Side-chain swaps in a minibinder against a cyanobacterial transposase protein

The target is the Transposase Helix-turn-helix domain-containing protein from Cyanophyceae.

Target sequence: MTSPLERIESHPQEAKRLIGIRYEDFISLVMLAEQRHIEKQAEIEKNKIRLIAPGGGRSAEMTVKQGICLCLVYLRQKPTFEILGLLFSVSRNKANKTFNYWVEILP

Starting binder sequence: MDPDRMTAEEFKDFLRRLHREVLEAERAANTPEGRLEYARAYLRFQVYENPFAKRFGGEEVEW

Modelled complex:
């Protein structure tokens, strides 16, 4: 099954329709998001109580690019989080948490 | 800004401001930095439009 990210990467001209911005603008947003993600993860690590080994308890990961694409699809297409999860091959709960994470740190 | 404390008219005015920022940023987006600012302005507008629709469902905003 082709994800929305795979679709816009193979057909960049469809990006504005599918995710609301041009593919180039999406890539620029992803570069900012990568930097903000590094900063946020460093902040979280610095403030943690160190009762658990570093790296322990990681759940399934989405790449930053996939997460930003997920957010933009949600905002543009307004699917349920269940449908959004199907599109990105993650659970409803993971889709919801991914959206909330990125809309907090990007704007 | 705390959208949970806004009236519908206050929230509409806030959305109008964000929408104007998108339009202005798009017109000025002729450098890589300008394109990024356009994408961020677009994101800010979309993020707040969703909670507006949930709280005040069916209200129309004139831009």
């Amino acid at each position: 099954m082709t994800s929305p990210l795979e679709r816009i990467e193979s057909h960049p001209q469809e990006a504005k329709r599918l995710i609301g911005i041009r593919y180039e603008d999406f890539i620029s947003l992803v570069m900012l998001a990568e930097q903000r993600h590094i900063e946020k993860q460093a902040e979280i690590e610095k403030n943690k109580i160190r009762l658990i080994a570093p790296g322990g308890g990681r759940s399934a990961e989405m790449t930053v690019k996939q997460g930003i694409c997920l957010c933009l699809v949600y905002l543009r297409q307004k699917p349920t989080f269940e449908i959004l999860g199907l599109l990105f091959s993650v659970s409803r709960n993971k889709a919801n948490k991914t959206f909330n994470y990125w809309v907090e740190i990007l704007p | 800004m705390d959208p949970d404390r806004m009236t519908a008219e206050e929230f509409k005015d806030f959305l109008r401001r964000l929408h104007r920022e998108v339009l202005e940023a798009e017109r000025a987006a002729n450098t890589p930095e300008g394109r990024l600012e356009y994408a961020r302005a677009y994101l800010r507008f979309q993020v707040y439009e969703n909670p507006f629709a949930k709280r005040f469902g069916g209200e129309e905003v004139e831009w």

All structures and binding outcomes here are computed predictions, not measurements.

Trial 1. Problem: Y42, in the binder's second helix, rests against target G20 and I21. Is the Y42→A variant predicted to bind more strongly than the starting design? Solution: No, far more weakly. The model finds no reliable placement for the binder, probably because a methyl group cannot cover the surface that the ring does. Y42 stays.

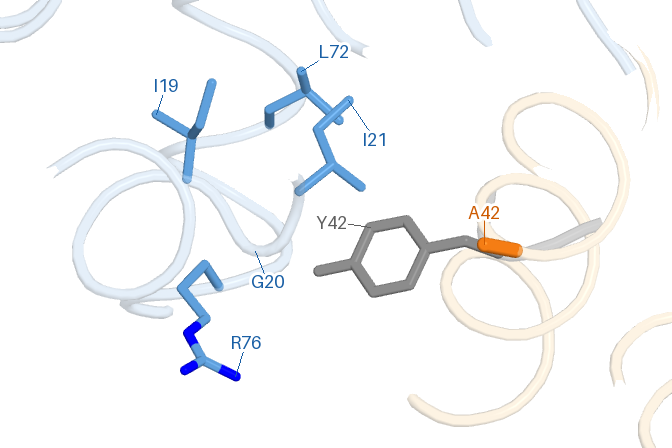
Y42→A beside target G20, I21 and L72, with the old side chain gray, the new one orange and target residues blue. In every panel, a dashed line is a polar contact in that particular model; only those that persist from model to model count as bonds in the text.

Trial 2. Problem: Binder P51, in helix 2, has no lasting contact with the target. With P51→K, would you expect a stronger or weaker binder? Solution: Much stronger, by prediction. K51 makes no lasting contact either, but binder E26 gains a salt bridge to target K16, and binder L43 and N50 reach target L29 and L75, respectively. Binder R40 loses its hydrogen bond to the target P107 backbone. Proline disrupts helices, so replacing it may let this one settle better. This becomes the best design so far.

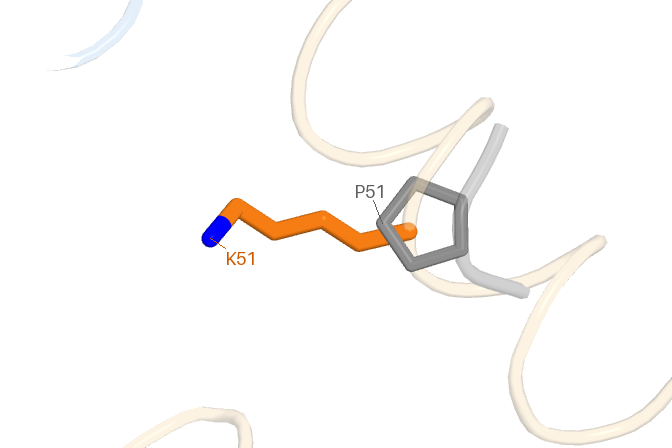
P51→K, with no target residue near enough to draw.

Trial 3. Problem: Binder L43, in helix 2, touches target L29, L106 and P107. Does L43→I weaken or strengthen the modelled grip? Solution: It greatly weakens the modelled grip. I43 keeps target L29 and L106 but trades P107 for L72, and binder V47 replaces N50 against target L75. Size is unchanged, so isoleucine's branch next to the backbone may suit the helix or this nonpolar patch poorly.

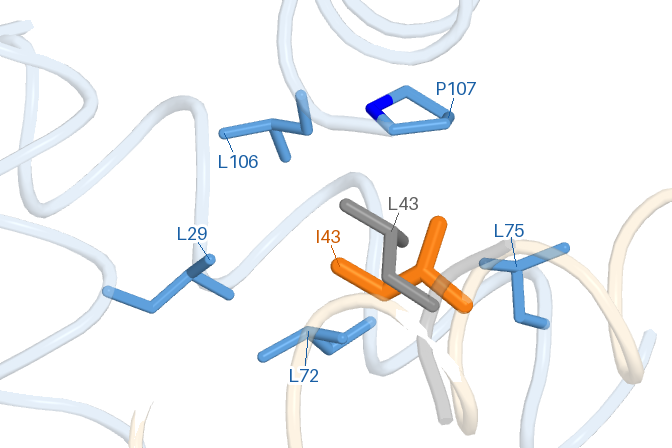
L43→I among target L29, L72, L106 and P107.

Trial 4. Problem: In helix 2, binder R35 forms a salt bridge with target D25 near target R22, binder R40 touches target L32 near target R36, and binder Y42 covers target G20 and I21. Should the binder be expected to bind better or worse after R35→L, R40→L and Y42→I? Solution: Far worse, the model suggests, with no dependable bound arrangement. Losing the ring and salt bridge may outweigh any relief of charge repulsion, though no swap is isolated.

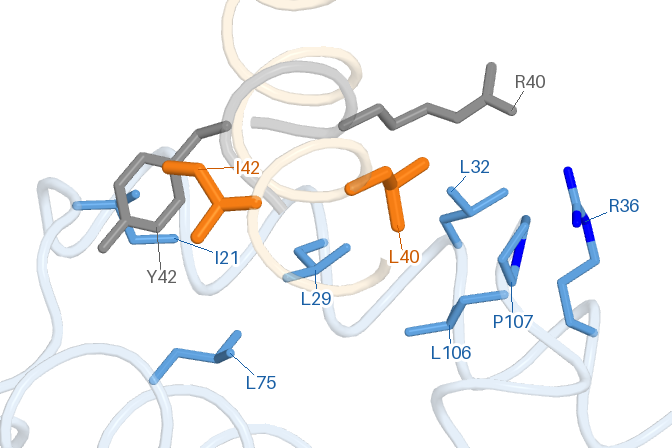
R40→L and Y42→I with target I21, L32 and R36.

Trial 5. Problem: Binder Y42 lies over target loop residues G20 and I21. Does Y42→V compromise predicted binding relative to the best design so far? Solution: Yes, predicted binding falls sharply. V42 reaches target I21 but not G20, and binder L43 loses target L29. Valine is nonpolar but seems too short to replace the ring.

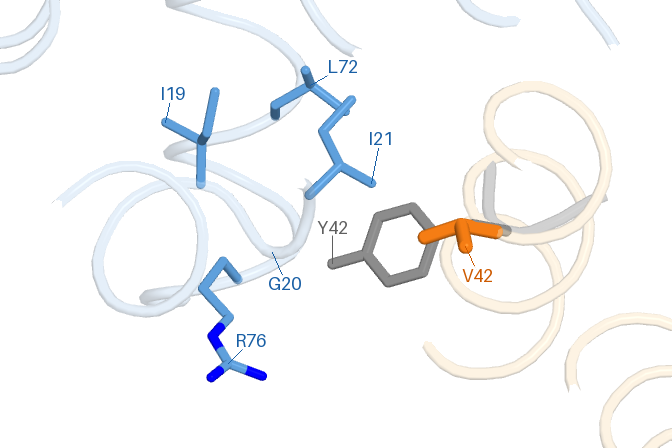
Y42→V beside target I19, G20 and I21.

Trial 6. Problem: Binder Q46, in helix 2, leans on target L75. Is the Q46→I variant predicted to bind more strongly than the best design so far? Solution: No, it is predicted to be weaker. I46 still meets target L75, while binder R35 loses its packing against target D25. These contacts explain little; a flexible, polar-tipped side chain may suit position 46 better than a branched one.

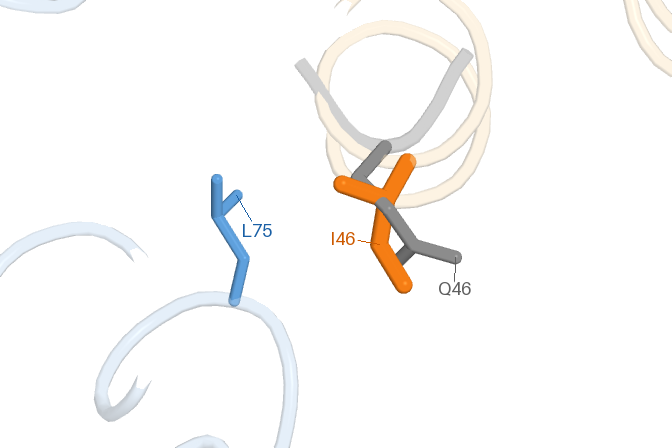
Q46→I next to target L75.

Trial 7. Problem: Binder L43 contacts target L29, L106 and P107, and binder Q46 contacts target L75. With L43→F and Q46→K, would you expect a stronger or weaker binder? Solution: Stronger, as computed. F43 keeps leucine's partners and adds target C71, L72 and L75. K46 holds target L75 despite the positive target K78 nearby. Binder Y38 gains target I21, and binder A39 gains target D25 and L29. The ring plausibly fills the nonpolar pocket more completely, but the two effects cannot be separated. Both swaps are carried forward.

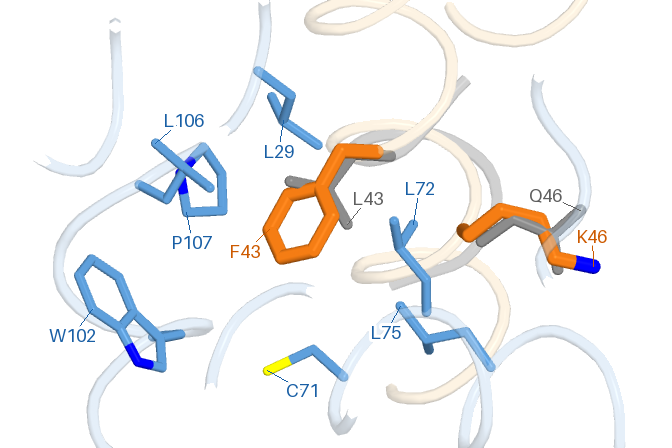
L43→F and Q46→K with target L29, C71, L72, L75 and L106.

Trial 8. Problem: Binder R35 pairs its charge with target D25. Does R35→K weaken or strengthen the modelled grip? Solution: Neither, the modelled grip is essentially unchanged. K35 lacks the salt bridge and lies against target E24, near the positive target R22. That particular bridge therefore seems dispensable. R35 is retained.

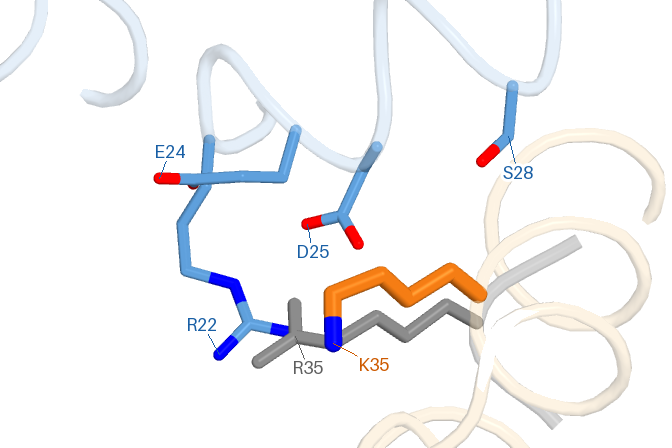
R35→K near target R22, E24 and D25.

Trial 9. Problem: In helix 2, binder F43 fills the pocket of target L29, C71, L72, L75, L106 and P107, while binder R44 and K46 touch target P107 and L75, respectively. Would predicted binding be better or worse after F43→L, R44→K and K46→G? Solution: Much worse, by prediction. L43 holds only target L106, G46 scarcely reaches target L75, and K44 keeps target P107. Thinner packing and glycine's tendency to loosen helices could both contribute.

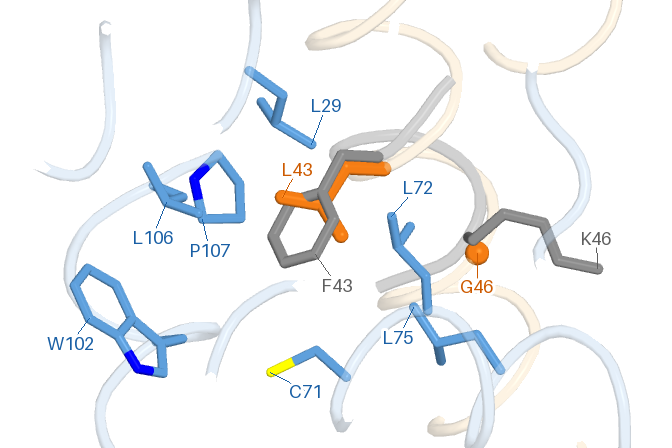
F43→L and K46→G with target L29, L75 and L106.

Trial 10. Problem: Binder Y38, in helix 2, lies against target I21 and D25, and binder R44 against target P107. Do Y38→Q and R44→M compromise predicted binding? Solution: Yes, the predicted loss is large. Q38 only grazes target D25. M44 keeps target P107, but binder V47 loses it. Removing the ring from target I21 is a plausible cause, although the methionine may share responsibility.

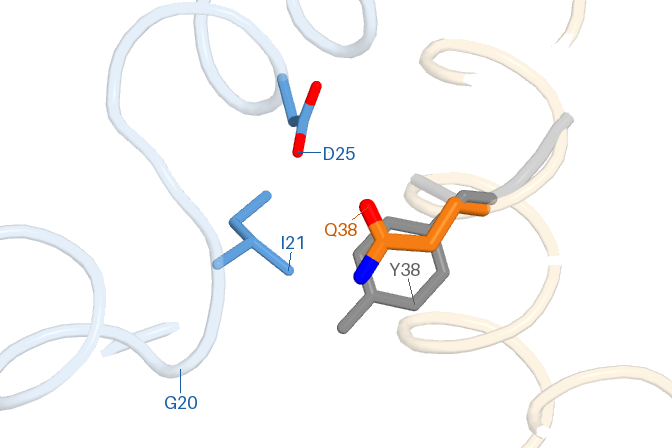
Y38→Q beside target G20, I21 and D25.

Trial 11. Problem: Binder A39, in helix 2, sits against target D25 and L29. Is the A39→R variant predicted to be stronger than the best design so far? Solution: No, far weaker in the model. R39 hydrogen-bonds to target S28, including its backbone, and touches target L29 and L32. However, binder L36, Y38 and Y42 lose target S28, I21 and L72, respectively. The long side chain probably wedges a close-fitting region apart, costing more than its own contacts repay.

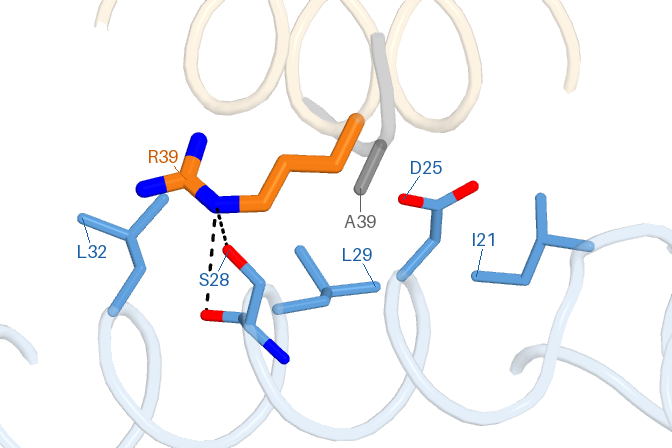
A39→R among target D25, S28, L29 and L32.

Trial 12. Problem: Along helix 2, binder L36 touches target S28 and L32, binder R44 touches target P107, and binder V47 touches target V103 and P107. With L36→K, R44→H and V47→A, would you expect a stronger or weaker binder? Solution: Much weaker, by prediction, and the complex cannot be modelled with confidence. Placing a charge beside target L32 and shortening binder V47 may undermine nonpolar packing at separate points along the helix, but each swap's share is unknown.

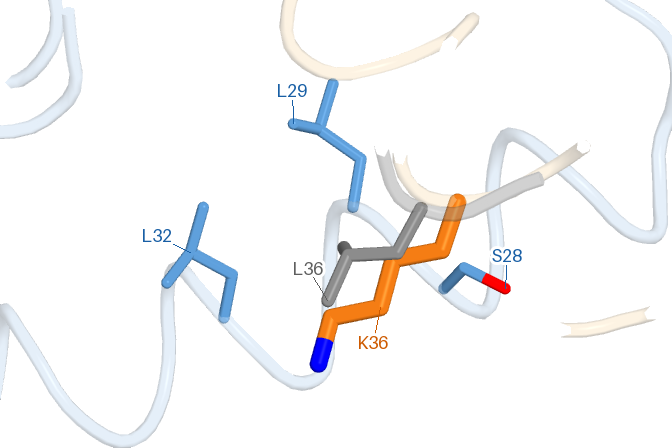
L36→K, overlaid on the earlier design's pose, with target S28, L29 and L32.

Trial 13. Problem: Binder Y38 meets target I21 and D25, binder Y42 meets target G20, I21 and L72, and binder R44 meets target P107. Do Y38→I, Y42→I and R44→L weaken or strengthen the modelled grip? Solution: They weaken it greatly in the model. I38 just brushes target D25, I42 keeps only target I21, and L44 stays on target P107. A new hydrogen bond from binder K54 to target Y74 does not compensate. The isoleucines likely lack the reach and flat faces of the rings.

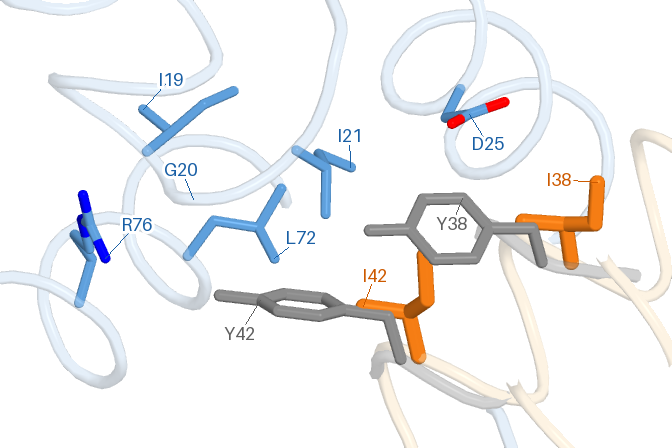
Y42→I and Y38→I with target G20, I21, D25 and L72.

Trial 14. Problem: Binder Y38 and Y42 share target I21, and binder K46 touches target L75 near target K78. Would predicted binding be better or worse after Y38→F, Y42→W and K46→E? Solution: Far worse, as computed. F38 keeps target D25 but loses I21, W42 retains target G20, I21 and L72, and E46 touches target L75 without a salt bridge to K78. These modest changes do not explain so large a drop, but aromatic character alone appears insufficient.

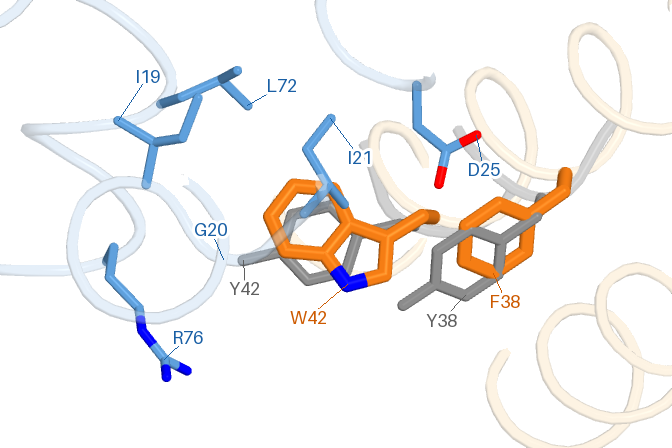
Y42→W and Y38→F with target G20, I21, D25 and L72.

Trial 15. Problem: Binder Y38 contacts target I21 and D25, binder F43 occupies the nonpolar pocket, and binder K46 contacts target L75. Do Y38→E, F43→L and K46→E compromise predicted binding? Solution: Yes, predicted binding suffers heavily. E38 has no stable contact, L43 keeps only target L29 and L106, and E46 stays on target L75. Binder Y42 also loses target L72. Repulsion between binder E38 and target D25 may compound an underfilled pocket.

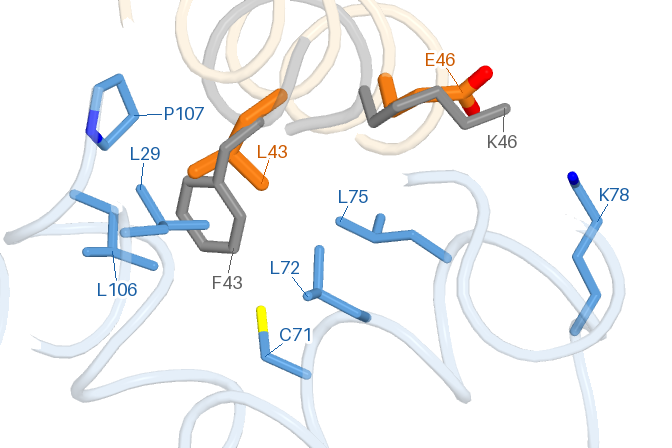
F43→L and K46→E with target L29, L75, K78 and L106.

Trial 16. Problem: Binder F43 spans the pocket from target L29 to P107, and binder R44 also touches that proline. Is the variant with F43→L and R44→M predicted to be stronger than the best design so far? Solution: No, it is predicted to be weaker. L43 retains just target L29 and L106, and M44 has no lasting partner. The missing ring is again a likely contributor. Since R44→M also appears in trial 10, the larger loss there hints that Y38→Q has its own cost.

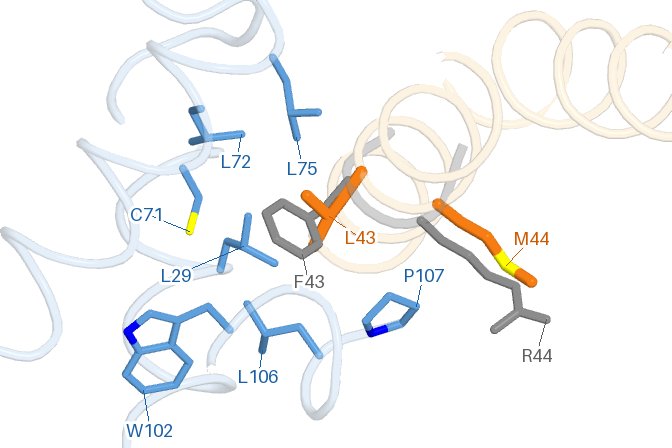
F43→L and R44→M with target L29, L72, L106 and P107.

Trial 17. Problem: In helix 2, binder Y38 touches target I21 and D25, binder A39 touches target D25 and L29, and binder A41 has no regular target partner. With Y38→H, A39→G and A41→S, would you expect a stronger or weaker binder? Solution: Stronger, by prediction. H38 keeps tyrosine's partners and adds a hydrogen bond to target D25. G39 only skims the target, and S41 has no regular partner either. Binder Y42 gains a hydrogen bond to the target I19 backbone, and the binder's loop residue A29 gains a backbone hydrogen bond with target R22. Smaller residues at 38 and 39 may allow a closer approach, though none of the swaps is tested alone. All three are carried forward.

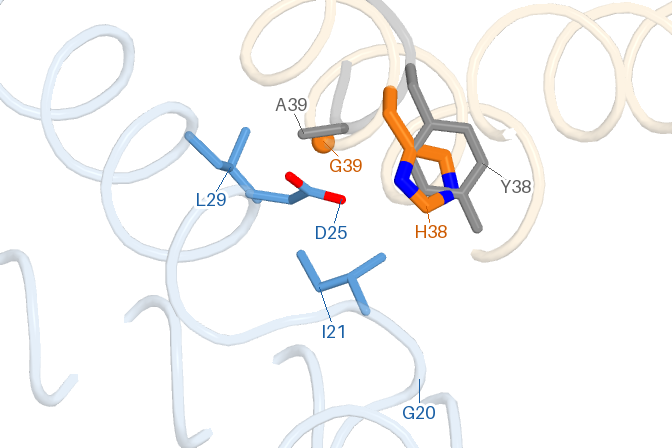
Y38→H and A39→G beside target I21, D25 and L29.

Trial 18. Problem: In helix 2, binder R35 lies along target E24 and D25, and binder N50 touches target L75. Do R35→K and N50→H weaken or strengthen the modelled grip? Solution: Neither, the modelled grip is about the same. K35 keeps arginine's partners, while H50 adds target Y74 and F99 to L75. The wider contact brings no evident gain, and neither swap is kept.

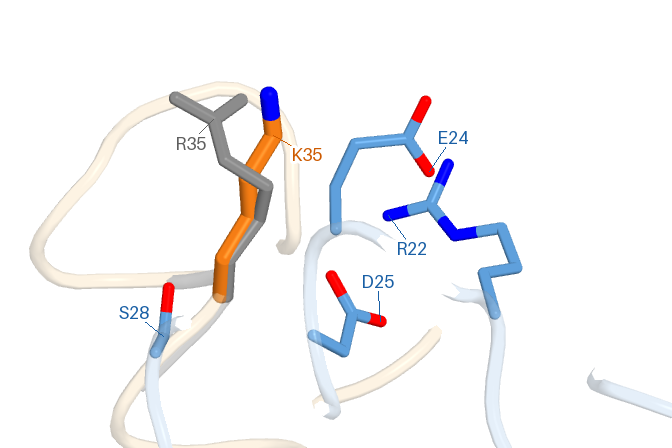
R35→K with target R22, E24, D25 and S28.

Trial 19. Problem: Binder R35 still rests on target E24 and D25. Would predicted binding be better or worse after R35→K alone? Solution: Neither, it is expected to be similar. K35 touches the same acidic residues, suggesting that either long, positive side chain serves. This also implies that N50→H is roughly neutral in trial 18. R35 stays.

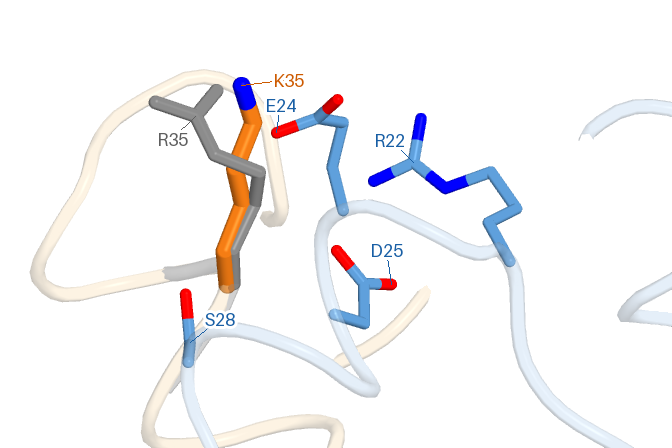
R35→K beside target E24 and D25.

The best design overall comes from trial 17. It carries Y38→H, A39→G, A41→S, L43→F, Q46→K and P51→K, and is predicted to bind far better than the start, with a confidently modelled interface.

Final binder sequence: MDPDRMTAEEFKDFLRRLHREVLEAERAANTPEGRLEHGRSYFRFKVYENKFAKRFGGEEVEW

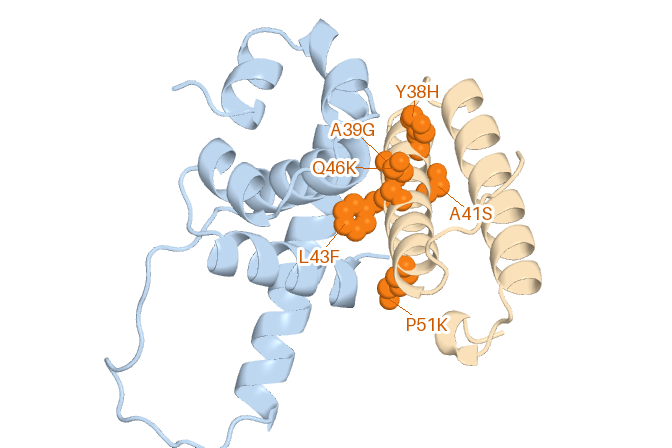
The final complex, with the target pale blue, the binder pale orange and side chains that differ from the start as orange spheres.

The predictions favor an interface carried by the binder's second helix, with three rings at its center. Phenylalanine at 43 fills the pocket of target L29, C71, L72, L75, W102, L106 and P107. Tyrosine at 42 covers target G20, I21 and L72 and hydrogen-bonds to the I19 backbone. Histidine at 38 combines packing against target I21 with a hydrogen bond to D25. The evidence for positions 38 and 43 comes largely from combined swaps.

Around these rings, the favored designs keep binder position 39 tiny, as glycine or alanine, and retain nonpolar L36 and V47 against target L32 and V103. Binder R44 and K46 lay long side chains against target P107 and L75, and binder E26, in helix 1, pairs with target K16. Binder position 35 accepts arginine or lysine.

The predictions disfavor proline at binder position 51, a bulky arginine at 39, small or branched aliphatic residues at 42, and isoleucine at 43 or 46. They also argue against gaining new contacts at the expense of those the rings already make.